Mutating a nanobody against a bacterial aldehyde-activating protein

The target was a bacterial aldehyde-activating protein, or possibly one domain of it, with this sequence: METNLEGGCLCGAVRYSVSGPALHTGSCHCRTCRRASSAPELPFAQFATSAFAITRGYPARYRSSPEVVRTFCRTCGSPLTYQHNGKPDRLDIMTCSLDDPDRLPPAYRVWTSHKLSWAVIGDELPAYATTRPAV

The starting binder was a 117-residue nanobody, numbered sequentially rather than by an antibody scheme: QVQLQESGGGLVQAGGSLRLSCAASGSILSFKVMGWYRQAPGKQRELVAVIDGGRTYYADSVKGRFTISRDNAKNTVYLQMDSLRPEDTAVYYCNALRNVVSAYDYWGQGTQVTVSS

Predicted structure:
Amino acid sequence: METNLEGGCLCGAVRYSVSGPALHTGSCHCRTCRRASSAPELPFAQFATSAFAITRGYPARYRSSPEVVRTFCRTCGSPLTYQHNGKPDRLDIMTCSLDDPDRLPPAYRVWTSHKLSWAVIGDELPAYATTRPAV
Amino acid sequence: QVQLQESGGGLVQAGGSLRLSCAASGSILSFKVMGWYRQAPGKQRELVAVIDGGRTYYADSVKGRFTISRDNAKNTVYLQMDSLRPEDTAVYYCNALRNVVSAYDYWGQGTQVTVSS
Repeated sequence: METNLEGGCLCGAVRYSVSGPALHTGSCHCRTCRRASSAPELPFAQFATSAFAITRGYPARYRSSPEVVRTFCRTCGSPLTYQHNGKPDRLDIMTCSLDDPDRLPPAYRVWTSHKLSWAVIGDELPAYATTRPAV
Repeated sequence: QVQLQESGGGLVQAGGSLRLSCAASGSILSFKVMGWYRQAPGKQRELVAVIDGGRTYYADSVKGRFTISRDNAKNTVYLQMDSLRPEDTAVYYCNALRNVVSAYDYWGQGTQVTVSS
């Protein structure tokens, strides 16, 4: 049984669907994610790239490094996805862009070595100073 | 190695038409997304049109004047440009992606379109 979720940007100009299981859910504290979202952390849910489809509009693309493309709404700026070219079959969706983000709570935290000193973590999730070890 | 080859650029008078072509070669990969961007001197590169499977998207500045199409069998995308204006003068770049969210993207070298008044 496949899980089918929907999401999009603040203004509604860009909508998407995902039709596979979430492979991982987490929250990133790295400097780049904080700047990309203007927030102290960036929750994400990883899916197979093939599970993702745009259903309305067309997102803007920003190459934030040689290896990384981020997508966002060109009208309202909402960040939507992240992909690293070393994992072309995996796609991170910004959890808070989902219509029901409570369905995919983070299961771990990454880059906590870059966490802001005033961003208090109130959970006991596994936390990794940098990346999560490969499984 | 993937290569994108644009053709069809040139000099045209305002009100005229051009048809750009871009063929992808050098890879067995199928590109779901192909499109056109342009860059005028002193400006940032901007999206002109994209075709993603059967869906198309156009920048507001070209809607109704430009038409994107593709030949899936040849991995070739076309841009029919009608009612050209001097403001359309730019280098036009072909772009290809496996998916709209893919970090790998592929670009052509560009073809100059010059619209004289």

The site consisted mostly of target strands and loops. It included aromatic Phe52 and Tyr58, basic Arg61 and Arg63, and polar Thr49, Thr81, Gln83 and Asn85. The nanobody met target Tyr58 with CDR2 and a framework leucine, while CDR3 stretched across the site. All structures and binding effects described here were inferred by computation, not observed.

The first variant was V101A, in CDR3, and its predicted effect on binding was favorable. Alanine kept the valine's contacts with target Phe52, Thr81 and Leu91. Binder Arg98 gained a salt bridge to target Asp89, binder Asn99 a hydrogen bond to the target Thr49 backbone, and binder Tyr57 a contact with target Gly57. The smaller side chain may have let the loop settle more comfortably. This variant became the template, the design on which further mutations were made.

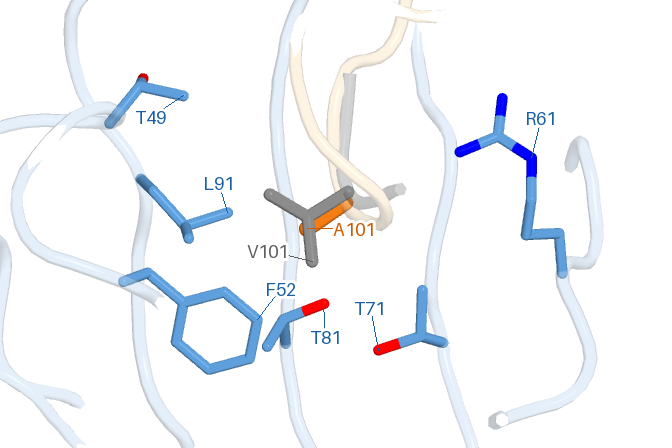
V101A near target Phe52, Thr81 and Leu91, with the old side chain gray, the new one orange and target residues blue. Only one of the repeated predictions is pictured each time, with dashes for its possible hydrogen bonds; some don't hold up in repeat predictions, and the text doesn't count them.

The modeled complex suggested that A101V/S102K greatly loosened binding relative to the template. Lysine kept the serine's backbone hydrogen bond to target Arg61 and reached target Thr49, Gln83 and Pro88. However, binder Arg98 lost its salt bridge and binder Asn99 left target Thr49. These losses partly reversed the gains of V101A, so lysine could not be blamed alone. Neither mutation was kept.

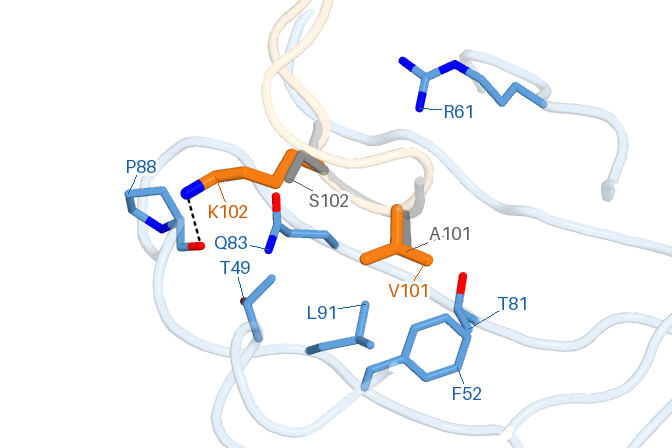
A101V/S102K with target Thr49, Phe52, Arg61, Gln83 and Pro88.

For the N99D variant, in CDR3, predicted affinity declined. Asparagine had hydrogen-bonded to the backbone of target Thr49 and Phe52, whereas aspartate only rested against Thr49. Binder Ala101 also lost contact with target Phe52. An amide can donate hydrogen bonds to backbone carbonyls and a carboxylate cannot, which may explain the decline. Asparagine stayed.

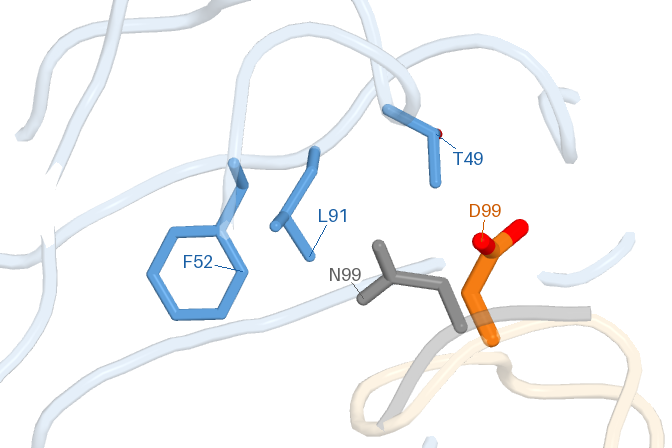
N99D beside target Thr49, Phe52 and Leu91.

If tested, R55K/L97M/A101R/Y104P was expected to come out far behind the template. Binder Arg55 had lain along target Ile54 to Gly57, binder Leu97 against target Arg61, and binder Tyr104 against target Asn85 and Pro88. The variant could not be placed reliably and was dropped. Arginine may have crowded the space alanine had occupied, or proline may have distorted CDR3.

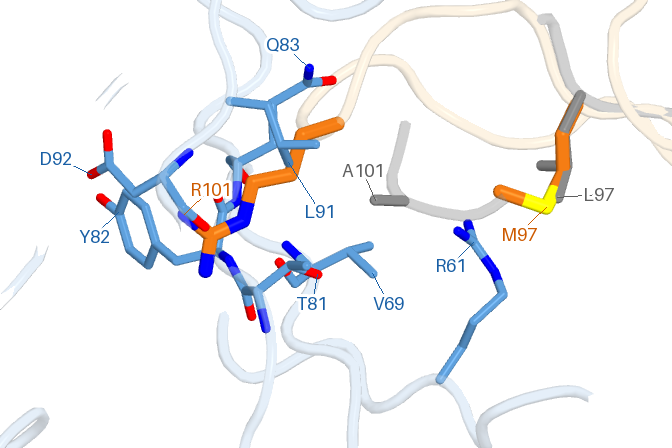
A101R and L97M overlaid on the template's pose, near target Arg61, Thr81, Gln83 and Leu91.

The computed effect of Y57R/D105Y on binding was strongly unfavorable. In the template, CDR2 Tyr57 covered target Gly57 and Tyr58, and CDR3 Asp105 formed salt bridges with target Arg61 and Arg63. No dependable binding mode emerged. Losing both an aromatic contact and a complementary charge was a plausible cause, and the template stood.

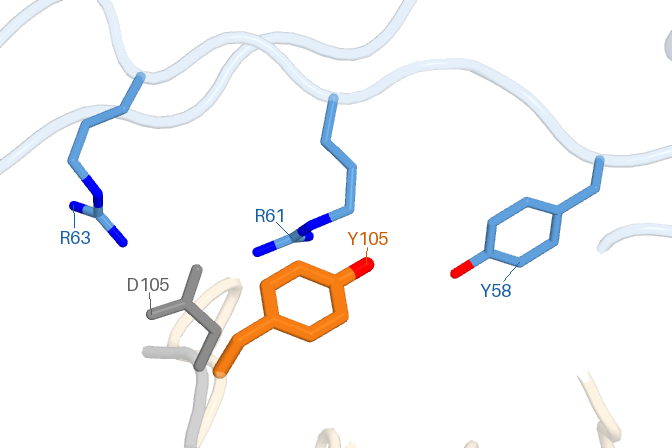
D105Y overlaid on the template's pose, with target Tyr58, Arg61 and Arg63.

Modeling suggested that L29F/Y57W/Y104T/D105E tightened binding. The broader tryptophan ring kept target Gly57 and Tyr58 and extended to target Arg74. Glutamate preserved both salt bridges and also lay against target Arg61. Binder Thr104 only grazed the target, CDR1 position 29 made no lasting contact before or after, and binder Arg98 lost its salt bridge. Tryptophan and glutamate were plausible contributors, but the variant isolated neither. All four mutations entered the template.

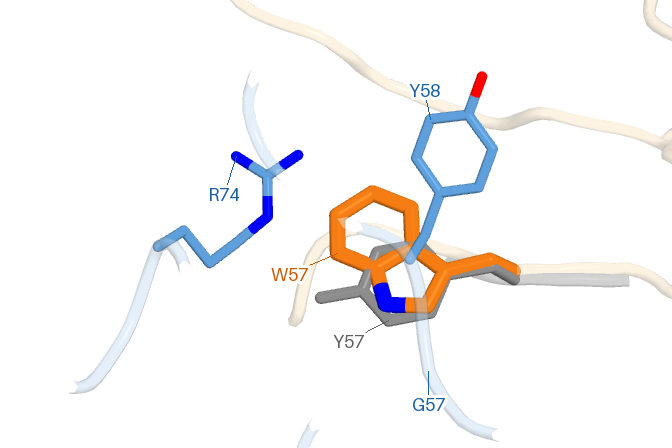
Y57W with target Gly57, Tyr58 and Arg74.

For the E105D variant, predicted affinity held steady. The shorter aspartate gave up the packing against target Arg61 but still paired with both target arginines. Charge therefore seemed to matter more than length, and glutamate alone probably did not explain the preceding gain. The template kept Glu105.

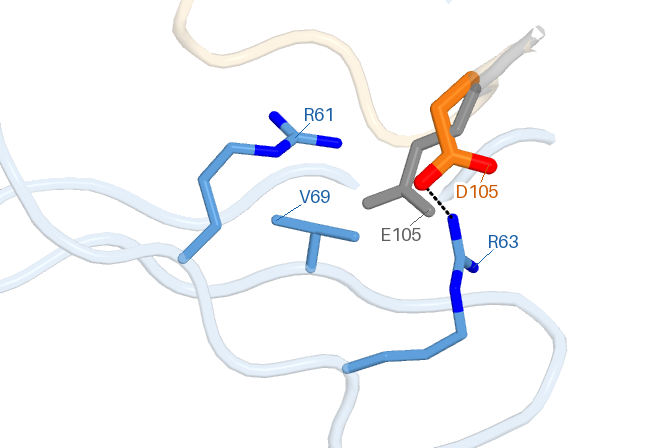
E105D beside target Arg61, Arg63 and Val69.

In a test, N99S/A101V/A103H/E105D would be expected to fall far behind the template. Histidine kept the alanine's backbone hydrogen bonds to target Arg63 and Gln83 and added contacts along target Pro66 to Val68. Binder Ser99, however, lacked the asparagine's hydrogen bonds, and binder Val100 lost target Phe52. Binder Val101 kept its predecessor's partners and Asp105 kept the salt bridges. The cost could not be assigned to one mutation, and none was retained.

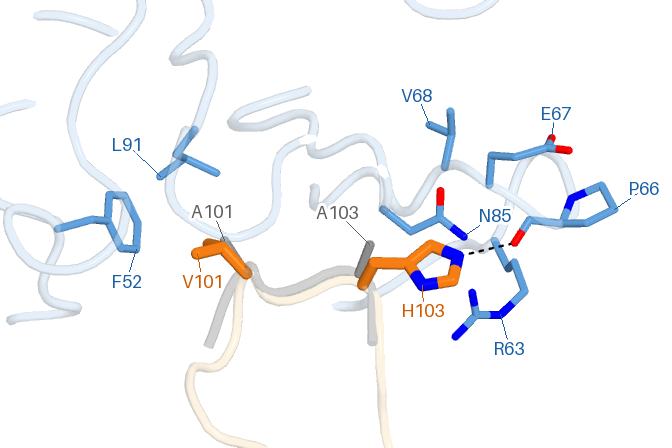
A103H and A101V with target Phe52, Arg63, Pro66, Glu67 and Leu91.

The predicted effect of L97R/S102E/A103D/E105W, all in CDR3, was strongly unfavorable. The original residues had all engaged target Arg61 or Arg63, and the variant gave no trustworthy complex. Removing the acid at binder position 105 while putting a positive charge at 97 may have suited this basic patch poorly. The template was unchanged.

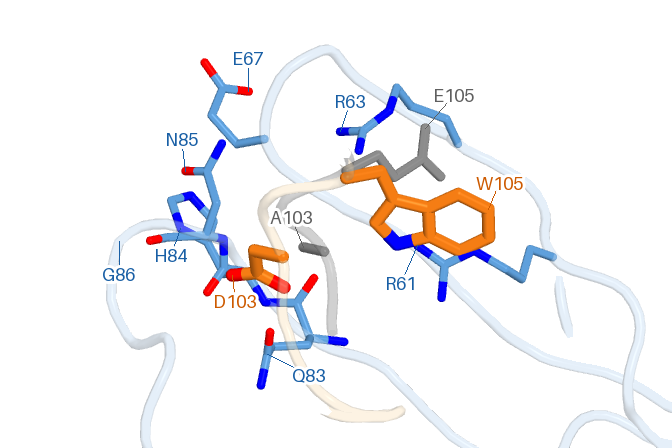
A103D and E105W overlaid on the template's pose, near target Arg61, Arg63, Glu67 and Asn85.

The modeled complex indicated that R55L/V100A bound more tightly than the template. In CDR2, arginine had by now touched only target Thr55, whereas leucine also reached the nonpolar target Ile54. In CDR3, alanine gave up target Phe52, Ile54 and Pro59 but kept target Tyr58 and the backbone hydrogen bond to target Arg61. Binder Asp52 now pressed against and hydrogen-bonded to target Tyr58, although binder Leu47 left that ring and binder Ala101 left target Leu91. The pair may have improved the seating of CDR2, and both mutations joined the template.

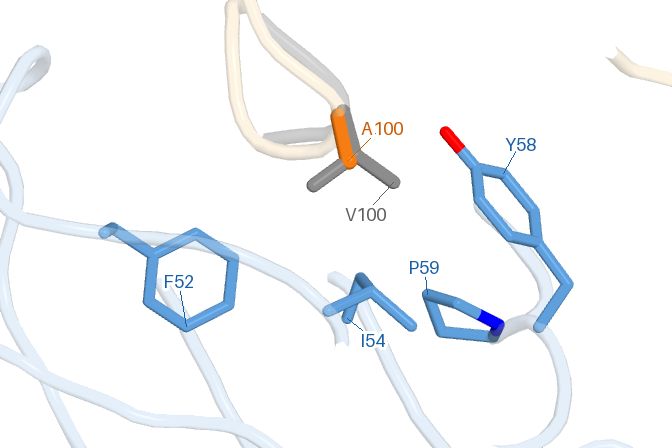
V100A among target Phe52, Ile54, Tyr58 and Pro59.

For the V33Y/V50P/L97D/S102Y variant, predicted affinity declined sharply. Binder Val50 had rested on target Tyr58, with binder Val33 at its fringe, while binder Leu97 and Ser102 had held target Arg61. With no reliable placement, there were no new contacts to explain the result. Proline may have disturbed the start of CDR2, or the tyrosines may have been too bulky. The variant was discarded.

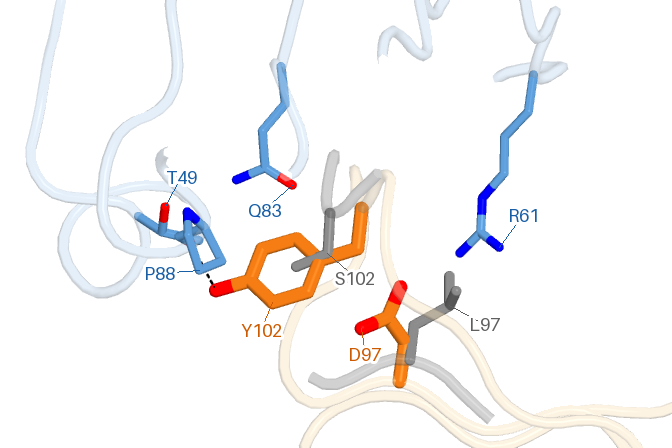
S102Y and L97D with target Thr49, Arg61, Gln83 and Pro88.

If tested, K32W/L55V/R98H/A101N was expected to trail the template by a wide margin. Binder Lys32 and Arg98 had only brushed the target, while binder Leu55 and Ala101 had made closer contacts. The variant found no convincing orientation. A polar asparagine facing target Phe52 was one possible cause, and the template was retained.

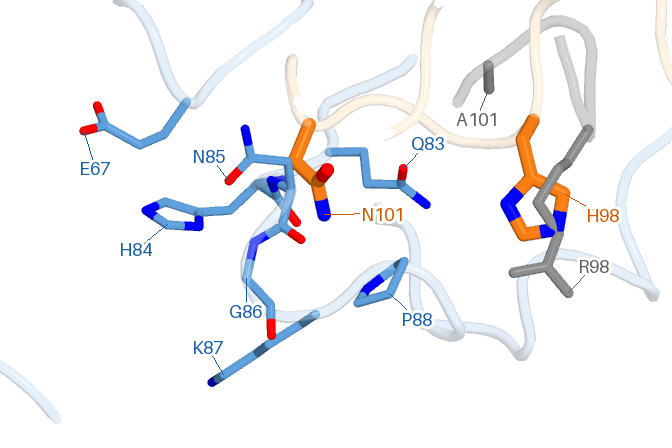
A101N and R98H overlaid on the template's pose, with target Glu67, Gln83, Asn85 and Pro88.

The computed effect of D52N/W57Y/N99S/A101V on binding was roughly null. Binder positions 52 and 99 lost their hydrogen bonds, and tyrosine no longer reached target Arg74. In exchange, valine touched target Leu91, binder Val33 and Leu47 met target Tyr58, and binder Ala100 met target Pro59. The added packing may have offset the losses, suggesting that the cost of binder Ser99 and Val101 depended on their surroundings. The variant was not adopted.

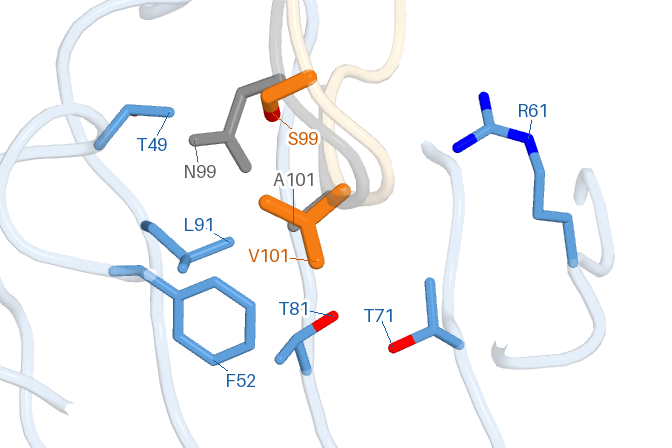
A101V and N99S near target Thr49, Phe52, Thr81 and Leu91.

Modeling suggested that A101W/T104D greatly loosened binding. Tryptophan kept the alanine's partners and added target Ile54, Pro59, Thr71, Gln83 and Leu91. Aspartate hydrogen-bonded to target Asn85, which threonine had only skimmed. Yet binder Asn99 lost target Thr49, and binder Leu55 lost target Thr55. The large ring may have made its contacts by displacing other parts of the binder. Neither mutation was kept.

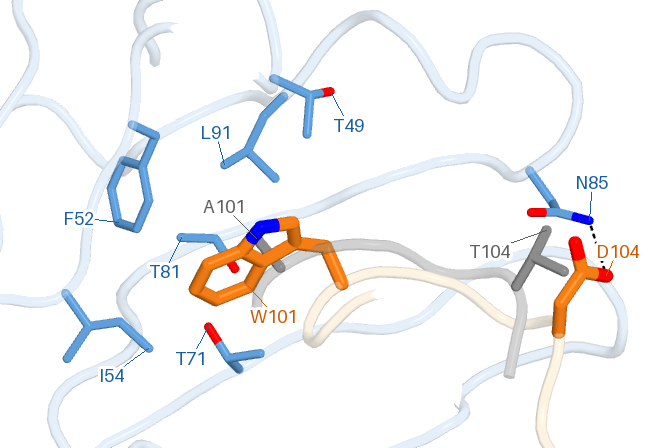
A101W/T104D with target Phe52, Ile54, Thr81, Asn85 and Leu91.

For the N99T variant, predicted affinity declined. Threonine still touched target Thr49 but made neither of the asparagine's bonds to the target backbone, perhaps for lack of reach. Binder Asp52 also lost its hydrogen bond to target Tyr58. A restored salt bridge from binder Arg98 to target Asp89 apparently did not compensate, and asparagine stayed.

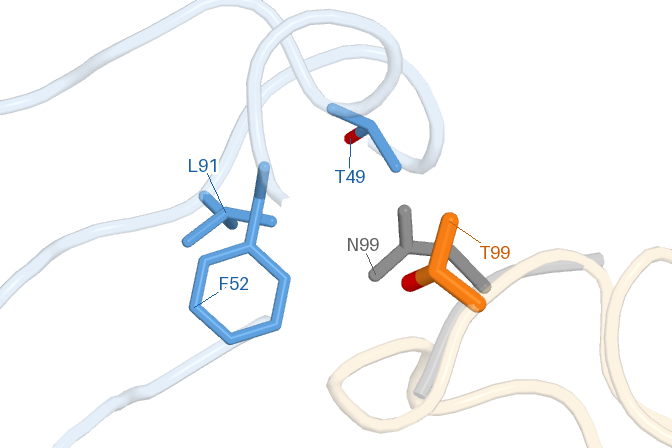
N99T beside target Thr49, Phe52 and Leu91.

The best design overall was L29F/R55L/Y57W/V100A/V101A/Y104T/D105E. It had a confidently modeled interface and was predicted to bind far better than the start. Its sequence was: QVQLQESGGGLVQAGGSLRLSCAASGSIFSFKVMGWYRQAPGKQRELVAVIDGGLTWYADSVKGRFTISRDNAKNTVYLQMDSLRPEDTAVYYCNALRNAASATEYWGQGTQVTVSS

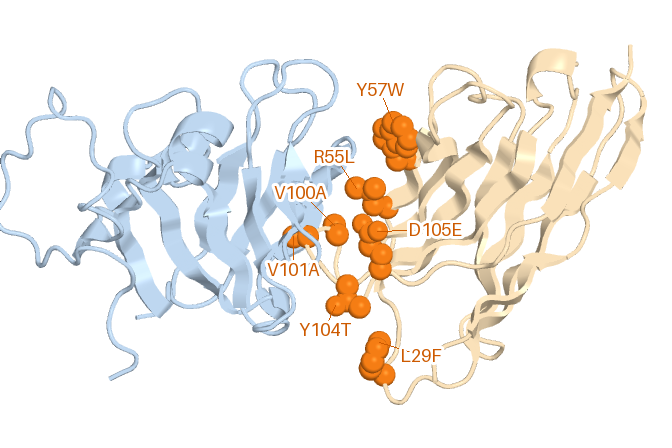
The whole final complex, with the target pale blue, the binder pale orange and side chains that differ from the start as orange spheres.

Against this target, the predictions favored a CDR3 with small side chains, Ala100, Ala101, Ser102 and Ala103, whose backbone hydrogen-bonded to target Arg61, Arg63 and Gln83. On one side of this stretch they favored binder Asn99, bonding to the backbone of target Thr49 and Phe52. On the other they favored either acid at binder position 105, facing the two target arginines, with binder Leu97 alongside. In CDR2, the preferred set was Val50, Asp52 and Trp57 around target Tyr58, with binder Leu55 against target Ile54, although none of these was varied alone.

The predictions argued against aspartate or threonine at binder position 99, while serine there and valine at 101 were tolerated in only one combination. Variants that put bulky residues at binder positions 101 to 103 or removed the acid at 105 all fared much worse, though each carried other mutations too. Extra side-chain contacts were a poor guide to predicted binding when neighboring hydrogen bonds were lost with them.